Variants of a nanobody against an Alistipes response regulator

The target was a response regulator transcription factor from Alistipes, possibly a single domain of it: MTTNDCIILYVEDDEDIAELNIRWFDEQGYEMVYARTGAEAIGAFGKVAPDIVLLDIMLPDTTGFEVCKRMQEIDEDVPVIFLTSLSDSRNAIKGLQSGAYDYIRKDTDLPEIEMRLKAILARTGYNNVVRITDACYVDSRKMTIVVQDKAYKVGGRHIQLLKLLLQRKNHICERDFLTTKIWGDNLINADIYLNQSICTLRRILSADKRLKLKTFRNTGVILEIDR

The starting nanobody, numbered sequentially along its chain, was: EVKLVESGGGLVQPGGSLRLSCAASGFTFSDYSMAWYRQTPGKQRDLVADILLRYTINYGDSVKGRFTISRDNTKNTVYLQMNSLKPEDTAVYYCTAYNPRGMTRRERRESWGQGTQVTVSS

Folding the sequences together gives this model.
Amino acid sequence: MTTNDCIILYVEDDEDIAELNIRWFDEQGYEMVYARTGAEAIGAFGKVAPDIVLLDIMLPDTTGFEVCKRMQEIDEDVPVIFLTSLSDSRNAIKGLQSGAYDYIRKDTDLPEIEMRLKAILARTGYNNVVRITDACYVDSRKMTIVVQDKAYKVGGRHIQLLKLLLQRKNHICERDFLTTKIWGDNLINADIYLNQSICTLRRILSADKRLKLKTFRNTGVILEIDR
Amino acid sequence: EVKLVESGGGLVQPGGSLRLSCAASGFTFSDYSMAWYRQTPGKQRDLVADILLRYTINYGDSVKGRFTISRDNTKNTVYLQMNSLKPEDTAVYYCTAYNPRGMTRRERRESWGQGTQVTVSS
Repeated sequence: MTTNDCIILYVEDDEDIAELNIRWFDEQGYEMVYARTGAEAIGAFGKVAPDIVLLDIMLPDTTGFEVCKRMQEIDEDVPVIFLTSLSDSRNAIKGLQSGAYDYIRKDTDLPEIEMRLKAILARTGYNNVVRITDACYVDSRKMTIVVQDKAYKVGGRHIQLLKLLLQRKNHICERDFLTTKIWGDNLINADIYLNQSICTLRRILSADKRLKLKTFRNTGVILEIDR
Repeated sequence: EVKLVESGGGLVQPGGSLRLSCAASGFTFSDYSMAWYRQTPGKQRDLVADILLRYTINYGDSVKGRFTISRDNTKNTVYLQMNSLKPEDTAVYYCTAYNPRGMTRRERRESWGQGTQVTVSS
């Protein structure tokens, strides 16, 4: 994936600060989508489907925390990074508690912000192609998982499950979390479908011995990745 | 259609002064950030000064303290007052307009004038 494929939703009410930052990221090849208010951000989010959100906490119509909450109701998978001033340390704790992926000071150099953004996109699987190991990756556009040079065609729900497990790699994903995220509030047969999907992914991933998909009774599922 | 016409260039001796003007039309002037760039032969265009939508002003290091950018929204004109001119200020000076409120990169695309020559020589 090139930078030209990466859409950043940038939410900043100070138009002069925004212009400078947008020019920089535009020149790096990103597709910057600019919103000046929380309302504009929520509207753009639904229409554009950004790969990542850079979100100011202090907005004229609402807080960035409320905007992040609203975005997560639409798509919990998109990473949100809060941008803040030095004087907002209490808000840093609230930002992390609200599920943001990172909390970055506004005076941080733009190349460092880009480096953190790239690292998050690589880990979260929000890219079209997400590498898991040097021998294993997911291609969401082609609907394939490639392991040791063998490609396996899979369904969209297999990709969703694998991406959720990757986002929380080496940590337990609770079964209720997985079923709700993939199948929504209608949970009839969702446990059966989850078990089938886990079985399929375990079989596919088994060719890479660094990958272990473990089930914990009545608790959840872990994707373990050995370095 | 955005149209930018620079004027005020010319030949001046070192230590002299010039005032460049850029008349703008085809857009709502007060919605745009305005800038001056310059280019010497064989080099890339360099930012000289800009005046952003909320009136933040930035200058290139080599002109800071000598040049002043300003704008008159009633005349749809941006100015560059150049004092204490040096031979290294010799260049073609370009006016630009940028819509910082555009949601996408295409909506924010910069517009450029034709340029005006400034020559500083003894």

Nothing was measured in the laboratory; all structures and all effects on binding were computed.

1. T56S/M103P came out far behind the starting template in the prediction. In the template, binder T56 in CDR2 lay against target D16 and hydrogen-bonded to it through both backbone and side chain. Binder M103 in CDR3 rested on target V33 and A44 and paired its backbone with that of Y34. The variant could not be placed reliably on the target, and the effects of the two mutations could not be separated.

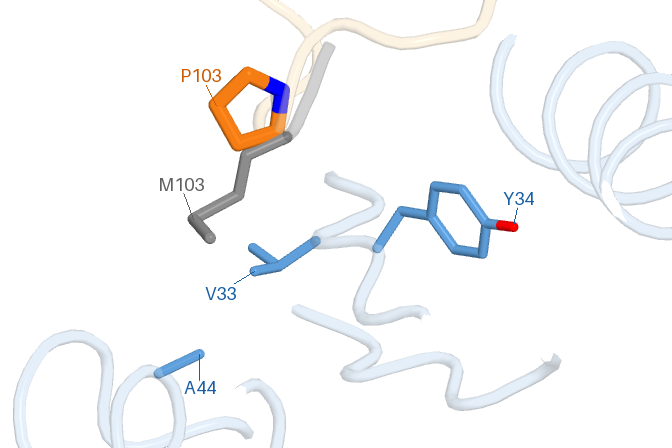
M103P beside target V33, Y34 and A44, with the old side chain in gray, the new one in orange and target residues in blue. The close-ups each come from a single predicted structure, whose polar contacts are dashed; the discussion ignores those that don't recur across predictions.

2. With R54T/R105I, predicted affinity was far lower. Binder R54 had formed a salt bridge with target E15 and contacted D16, while binder R105 had leaned on target D26 and paired with E31. No dependable complex emerged. Removing two positive charges from acidic surroundings was a plausible cause, though either mutation might have dominated.

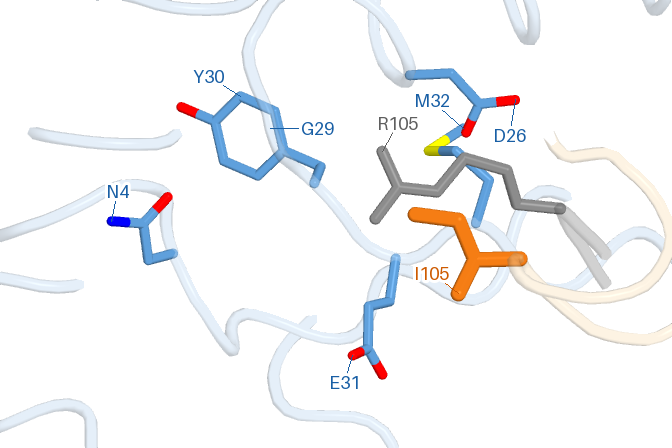
R105I with target D26, Y30, E31 and their neighbors.

3. Y55G was computed to be favorable, and this design became the template. Binder Y55 had engaged the target only through a backbone hydrogen bond to D16, which glycine preserved. Elsewhere, binder R101 stopped packing against target E15. These contacts did not explain the gain, although glycine may have let the CDR2 turn settle around D16 with less strain.

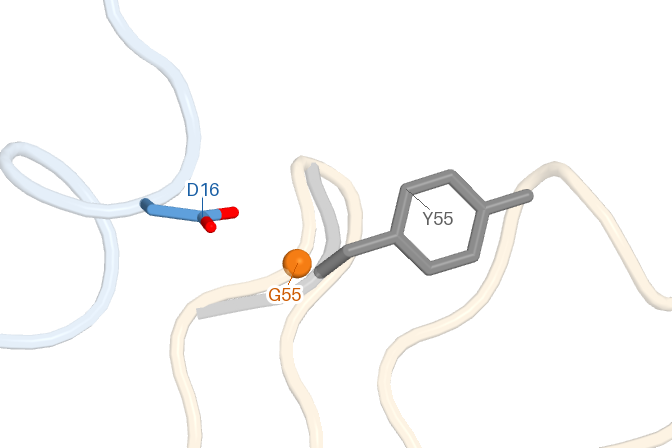
Y55G next to target D16.

4. Computed binding went down sharply with S33A. The hydroxyl of binder S33 in CDR1 had hydrogen-bonded to E19 on a target helix, and without it the nanobody found no convincing position. Since alanine differs from serine only by that hydroxyl, the result suggested that this small polar contact was an important anchor.

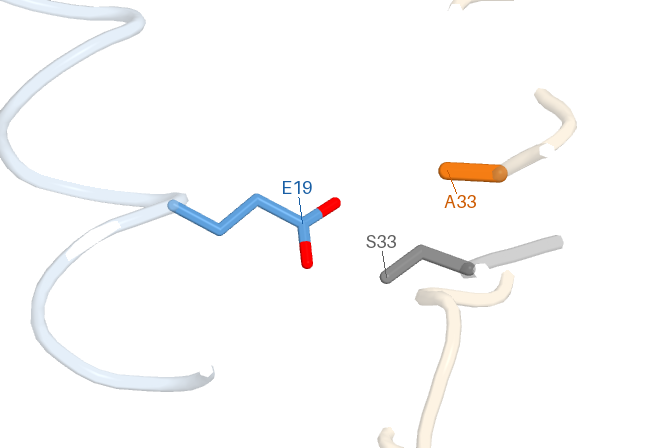
S33A next to target E19.

5. L52G/R105L was far inferior by the score. Binder L52 had covered target D16 and L20, and in this template binder R105 formed a salt bridge with target D26 and a hydrogen bond to the backbone of Y30. Glycine offered no side chain for packing, and leucine could make neither polar interaction. Either loss could have mattered, but the modelled complex was too uncertain to show new contacts.

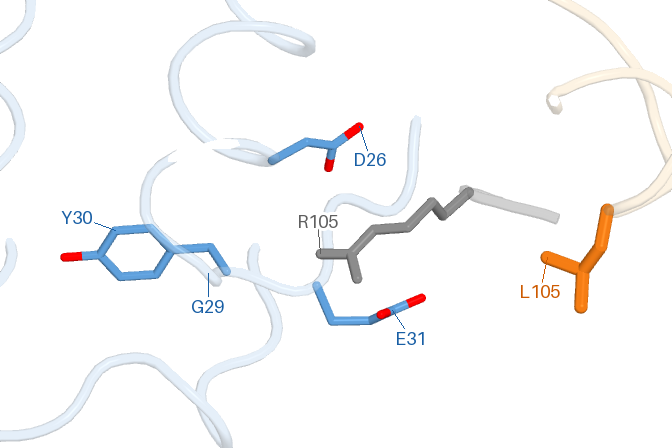
R105L laid onto the template's pose, with target D26, G29, Y30 and E31.

6. Predicted affinity fell steeply for T104V/R108I. Binder T104 had only grazed target M32. Binder R108, in contrast, had lain along target I22, paired its charge with D26 and hydrogen-bonded to the M32 backbone. No trustworthy arrangement was found for the variant. The arginine seemed the likelier loss, since isoleucine could imitate only its hydrocarbon portion, but neither mutation was tried alone.

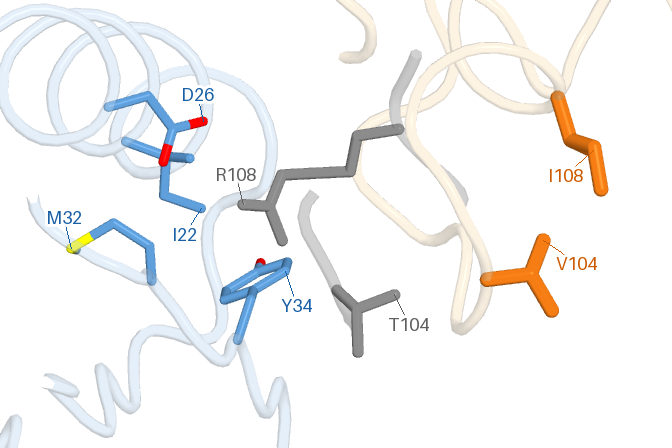
T104V/R108I superimposed on the template's pose, with target I22, D26, M32 and Y34.

7. G55V/N58D was computed to be strongly unfavorable. Binder G55 had bonded through its backbone to target D16, and binder N58 had made only glancing contact with target L20. The variant's placement was unresolved. A branched valine might have strained the turn, or the added carboxylate might have been repelled by the acidic helix.

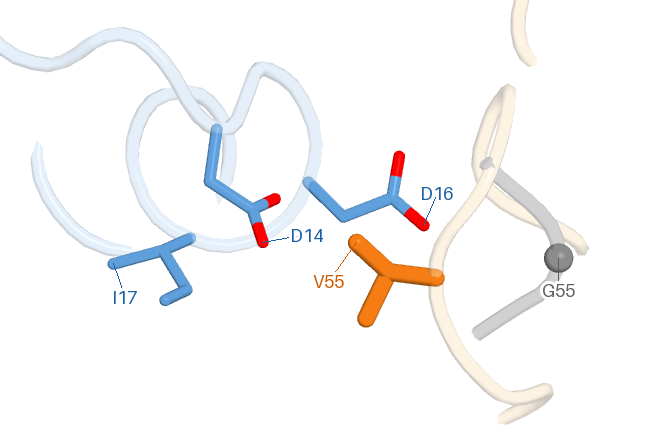
G55V laid onto the template's pose, with target D14, D16 and I17.

8. The single mutation M103V finished far behind the template in the prediction. The binder's methionine had reached target V33 and A44 while its backbone bonded to Y34; with valine, no reliable complex was obtained. Valine is shorter and branches next to the main chain, so it may have disturbed the backbone pairing as well as losing reach. Hydrophobic character alone was evidently insufficient.

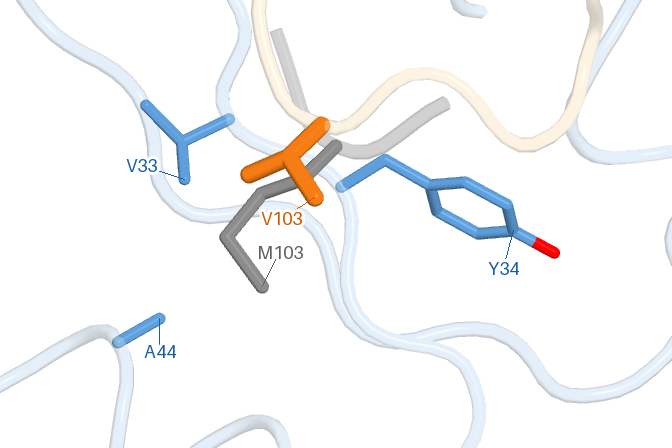
M103V beside target V33, Y34 and A44.

9. Computed binding went up with Y98R/M103P/R109E, and all three mutations entered the template. Binder Y98 had rested against target E19 and R23, whereas R98 formed a salt bridge with E19 despite lying near the like charge of R23. Target R23 also changed its salt-bridge partner from binder E110 to binder D50. Binder P103 gave up the packing on target V33 and A44 but kept the backbone bond to Y34, and binder position 109 had no lasting contact before or after. The new charge pairs were a likely, though unisolated, source of the gain. Proline's acceptance here also cast suspicion on T56S in design 1, although the backgrounds differed.

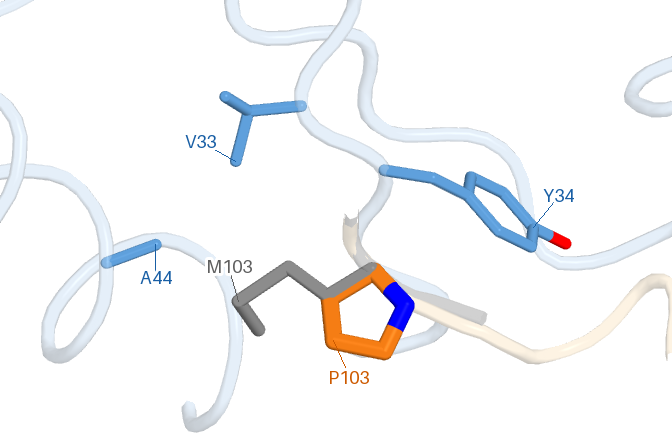
M103P with target V33, Y34 and A44.

10. For T56N/P103F, predicted affinity was much lower. Binder N56 still touched target D16 and hydrogen-bonded to it, but the backbone bonds to D16 from binder positions 55 and 56 disappeared. Binder F103 reached target V33, A44 and V48, yet lost the backbone pairing with Y34. Side-chain contact apparently failed to compensate for main-chain hydrogen bonds, though the share of each site remained unknown.

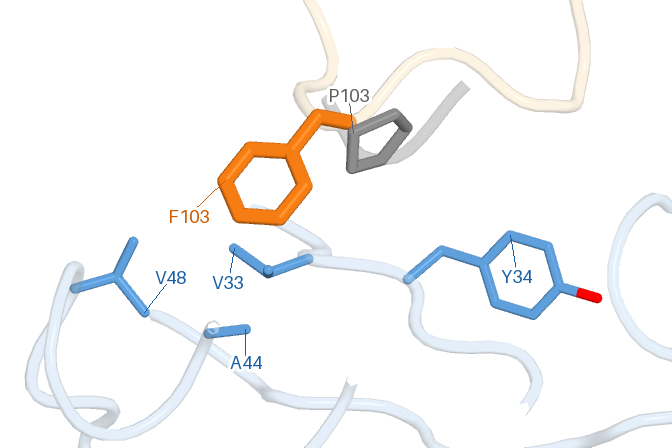
P103F among target V33, Y34, A44 and V48.

11. P103M/R105K came out ahead in the prediction and was carried forward as the template. Restoring binder M103 recovered the contact with target V33 and A44 while keeping the backbone bond to Y34. Binder K105 merely brushed target M32, giving up the arginine's interactions with D26 and the Y30 backbone. The contacts pointed to methionine as the benefit, although the paired mutations left that unproven.

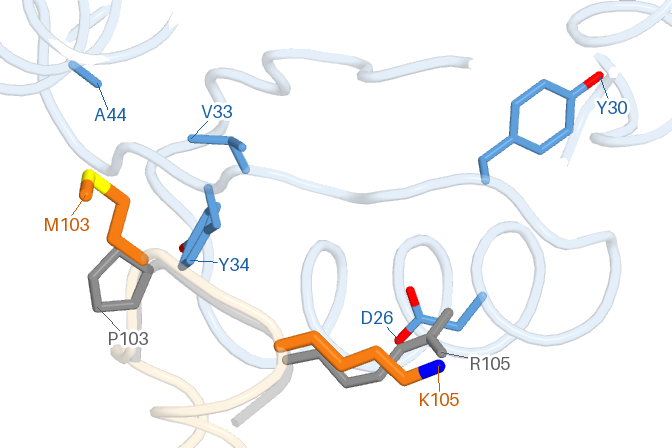
P103M/R105K with target D26, Y30, V33, Y34 and A44.

12. By the score, R54N/G55A/R108A was greatly inferior. In the template, binder R54 paired with both target D14 and E15, and the backbones of binder R54 and G55 bonded to target D16. Binder R108 still contacted target I22 and the M32 backbone, though it no longer paired with D26. The variant had no well-defined binding mode. Loss of either arginine, or reduced flexibility in the turn, could have been responsible.

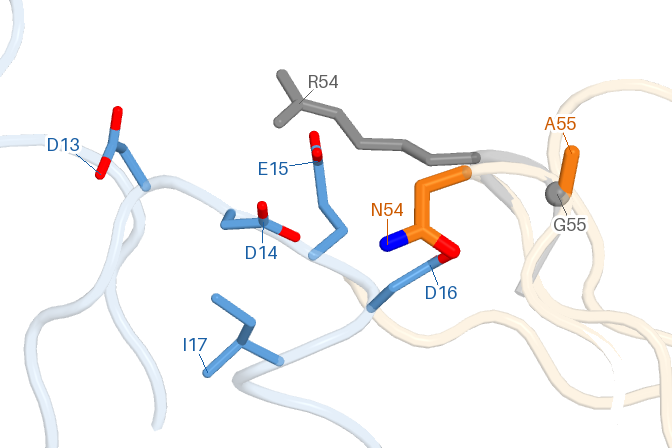
R54N/G55A superimposed on the template's pose, with target D13 through I17.

13. L52R/T56S/R108I sent computed binding far down. The mutations affected the packing of binder L52 on target D16 and L20, the hold of binder T56 on D16, and the contacts of binder R108 with target I22 and M32. No credible complex showed what replaced them. T56S and R108I had each appeared in an earlier unfavorable design, but always in company, so neither could be singled out.

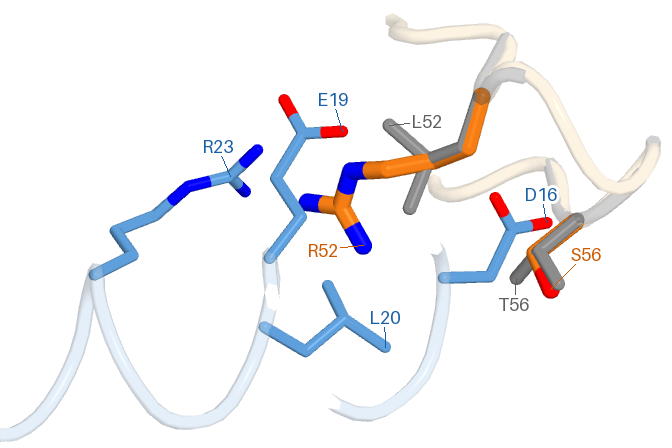
L52R/T56S laid onto the template's pose, with target D16, E19, L20 and R23.

14. R54E was computed to be unfavorable. Binder E54 kept the packing and backbone bond to target D16, but lost the salt bridges to D14 and E15 and set a negative charge beside E15. Binder L53 also ceased packing against E15, while binder L52 gained contact with target E19 and binder R101 packed on E15 again. Charge reversal at an acidic patch was the probable cost, and the surviving backbone bond may have limited the damage.

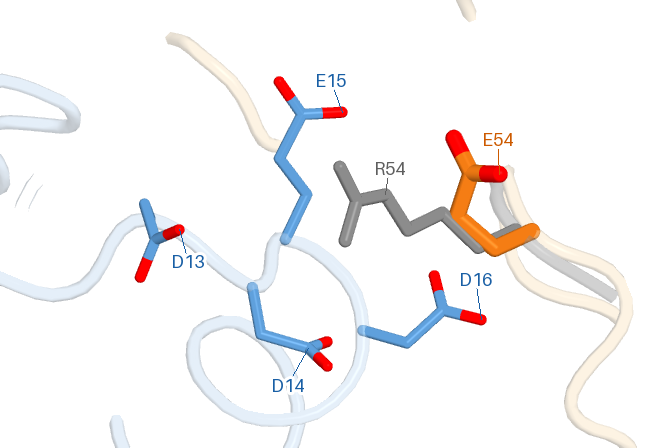
R54E with target D13, D14, E15 and D16.

The best design overall was design 11, which differed from the start by Y55G/Y98R/R105K/R109E. Its predicted affinity was far higher than that of the start, and its interface was modelled with confidence. Its sequence was: EVKLVESGGGLVQPGGSLRLSCAASGFTFSDYSMAWYRQTPGKQRDLVADILLRGTINYGDSVKGRFTISRDNTKNTVYLQMNSLKPEDTAVYYCTARNPRGMTKREREESWGQGTQVTVSS

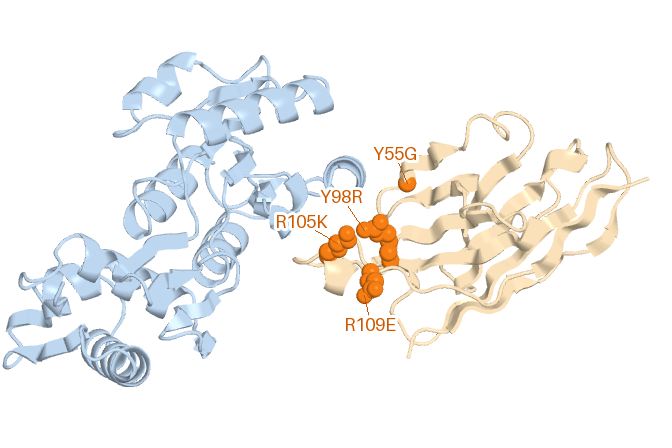
The whole final complex, with the target in pale blue, the binder in pale orange and side chains that differ from the start as orange spheres.

The predictions favored a binder that met the target's acidic stretch, D14 to E19, with hydrogen-bond donors and positive charge. The backbone of binder residues 53 to 56 surrounded target D16, with glycine preferred at 55, threonine retained at 56, and L52 and L53 packing alongside. Binder R54 and R101 paired with the nearby acids, while the hydroxyl of binder S33 and the charge of R98 engaged target E19. Binder D50 answered the basic target R23.

In CDR3, the predictions favored a long, unbranched methionine at binder position 103, which reached target V33 and A44 while preserving the backbone bond to Y34. They also favored designs that kept binder R108 against target I22 and M32, whereas the salt bridge from binder position 105 was dispensable in a design with lysine there. The clearest things to avoid in the binder, each shown by a single mutation, were loss of the hydroxyl at 33, valine at 103 and a negative charge at 54. Replacing L52, T56 or R108, or making position 105 hydrophobic, was also disfavored, though only ever in combination with other mutations.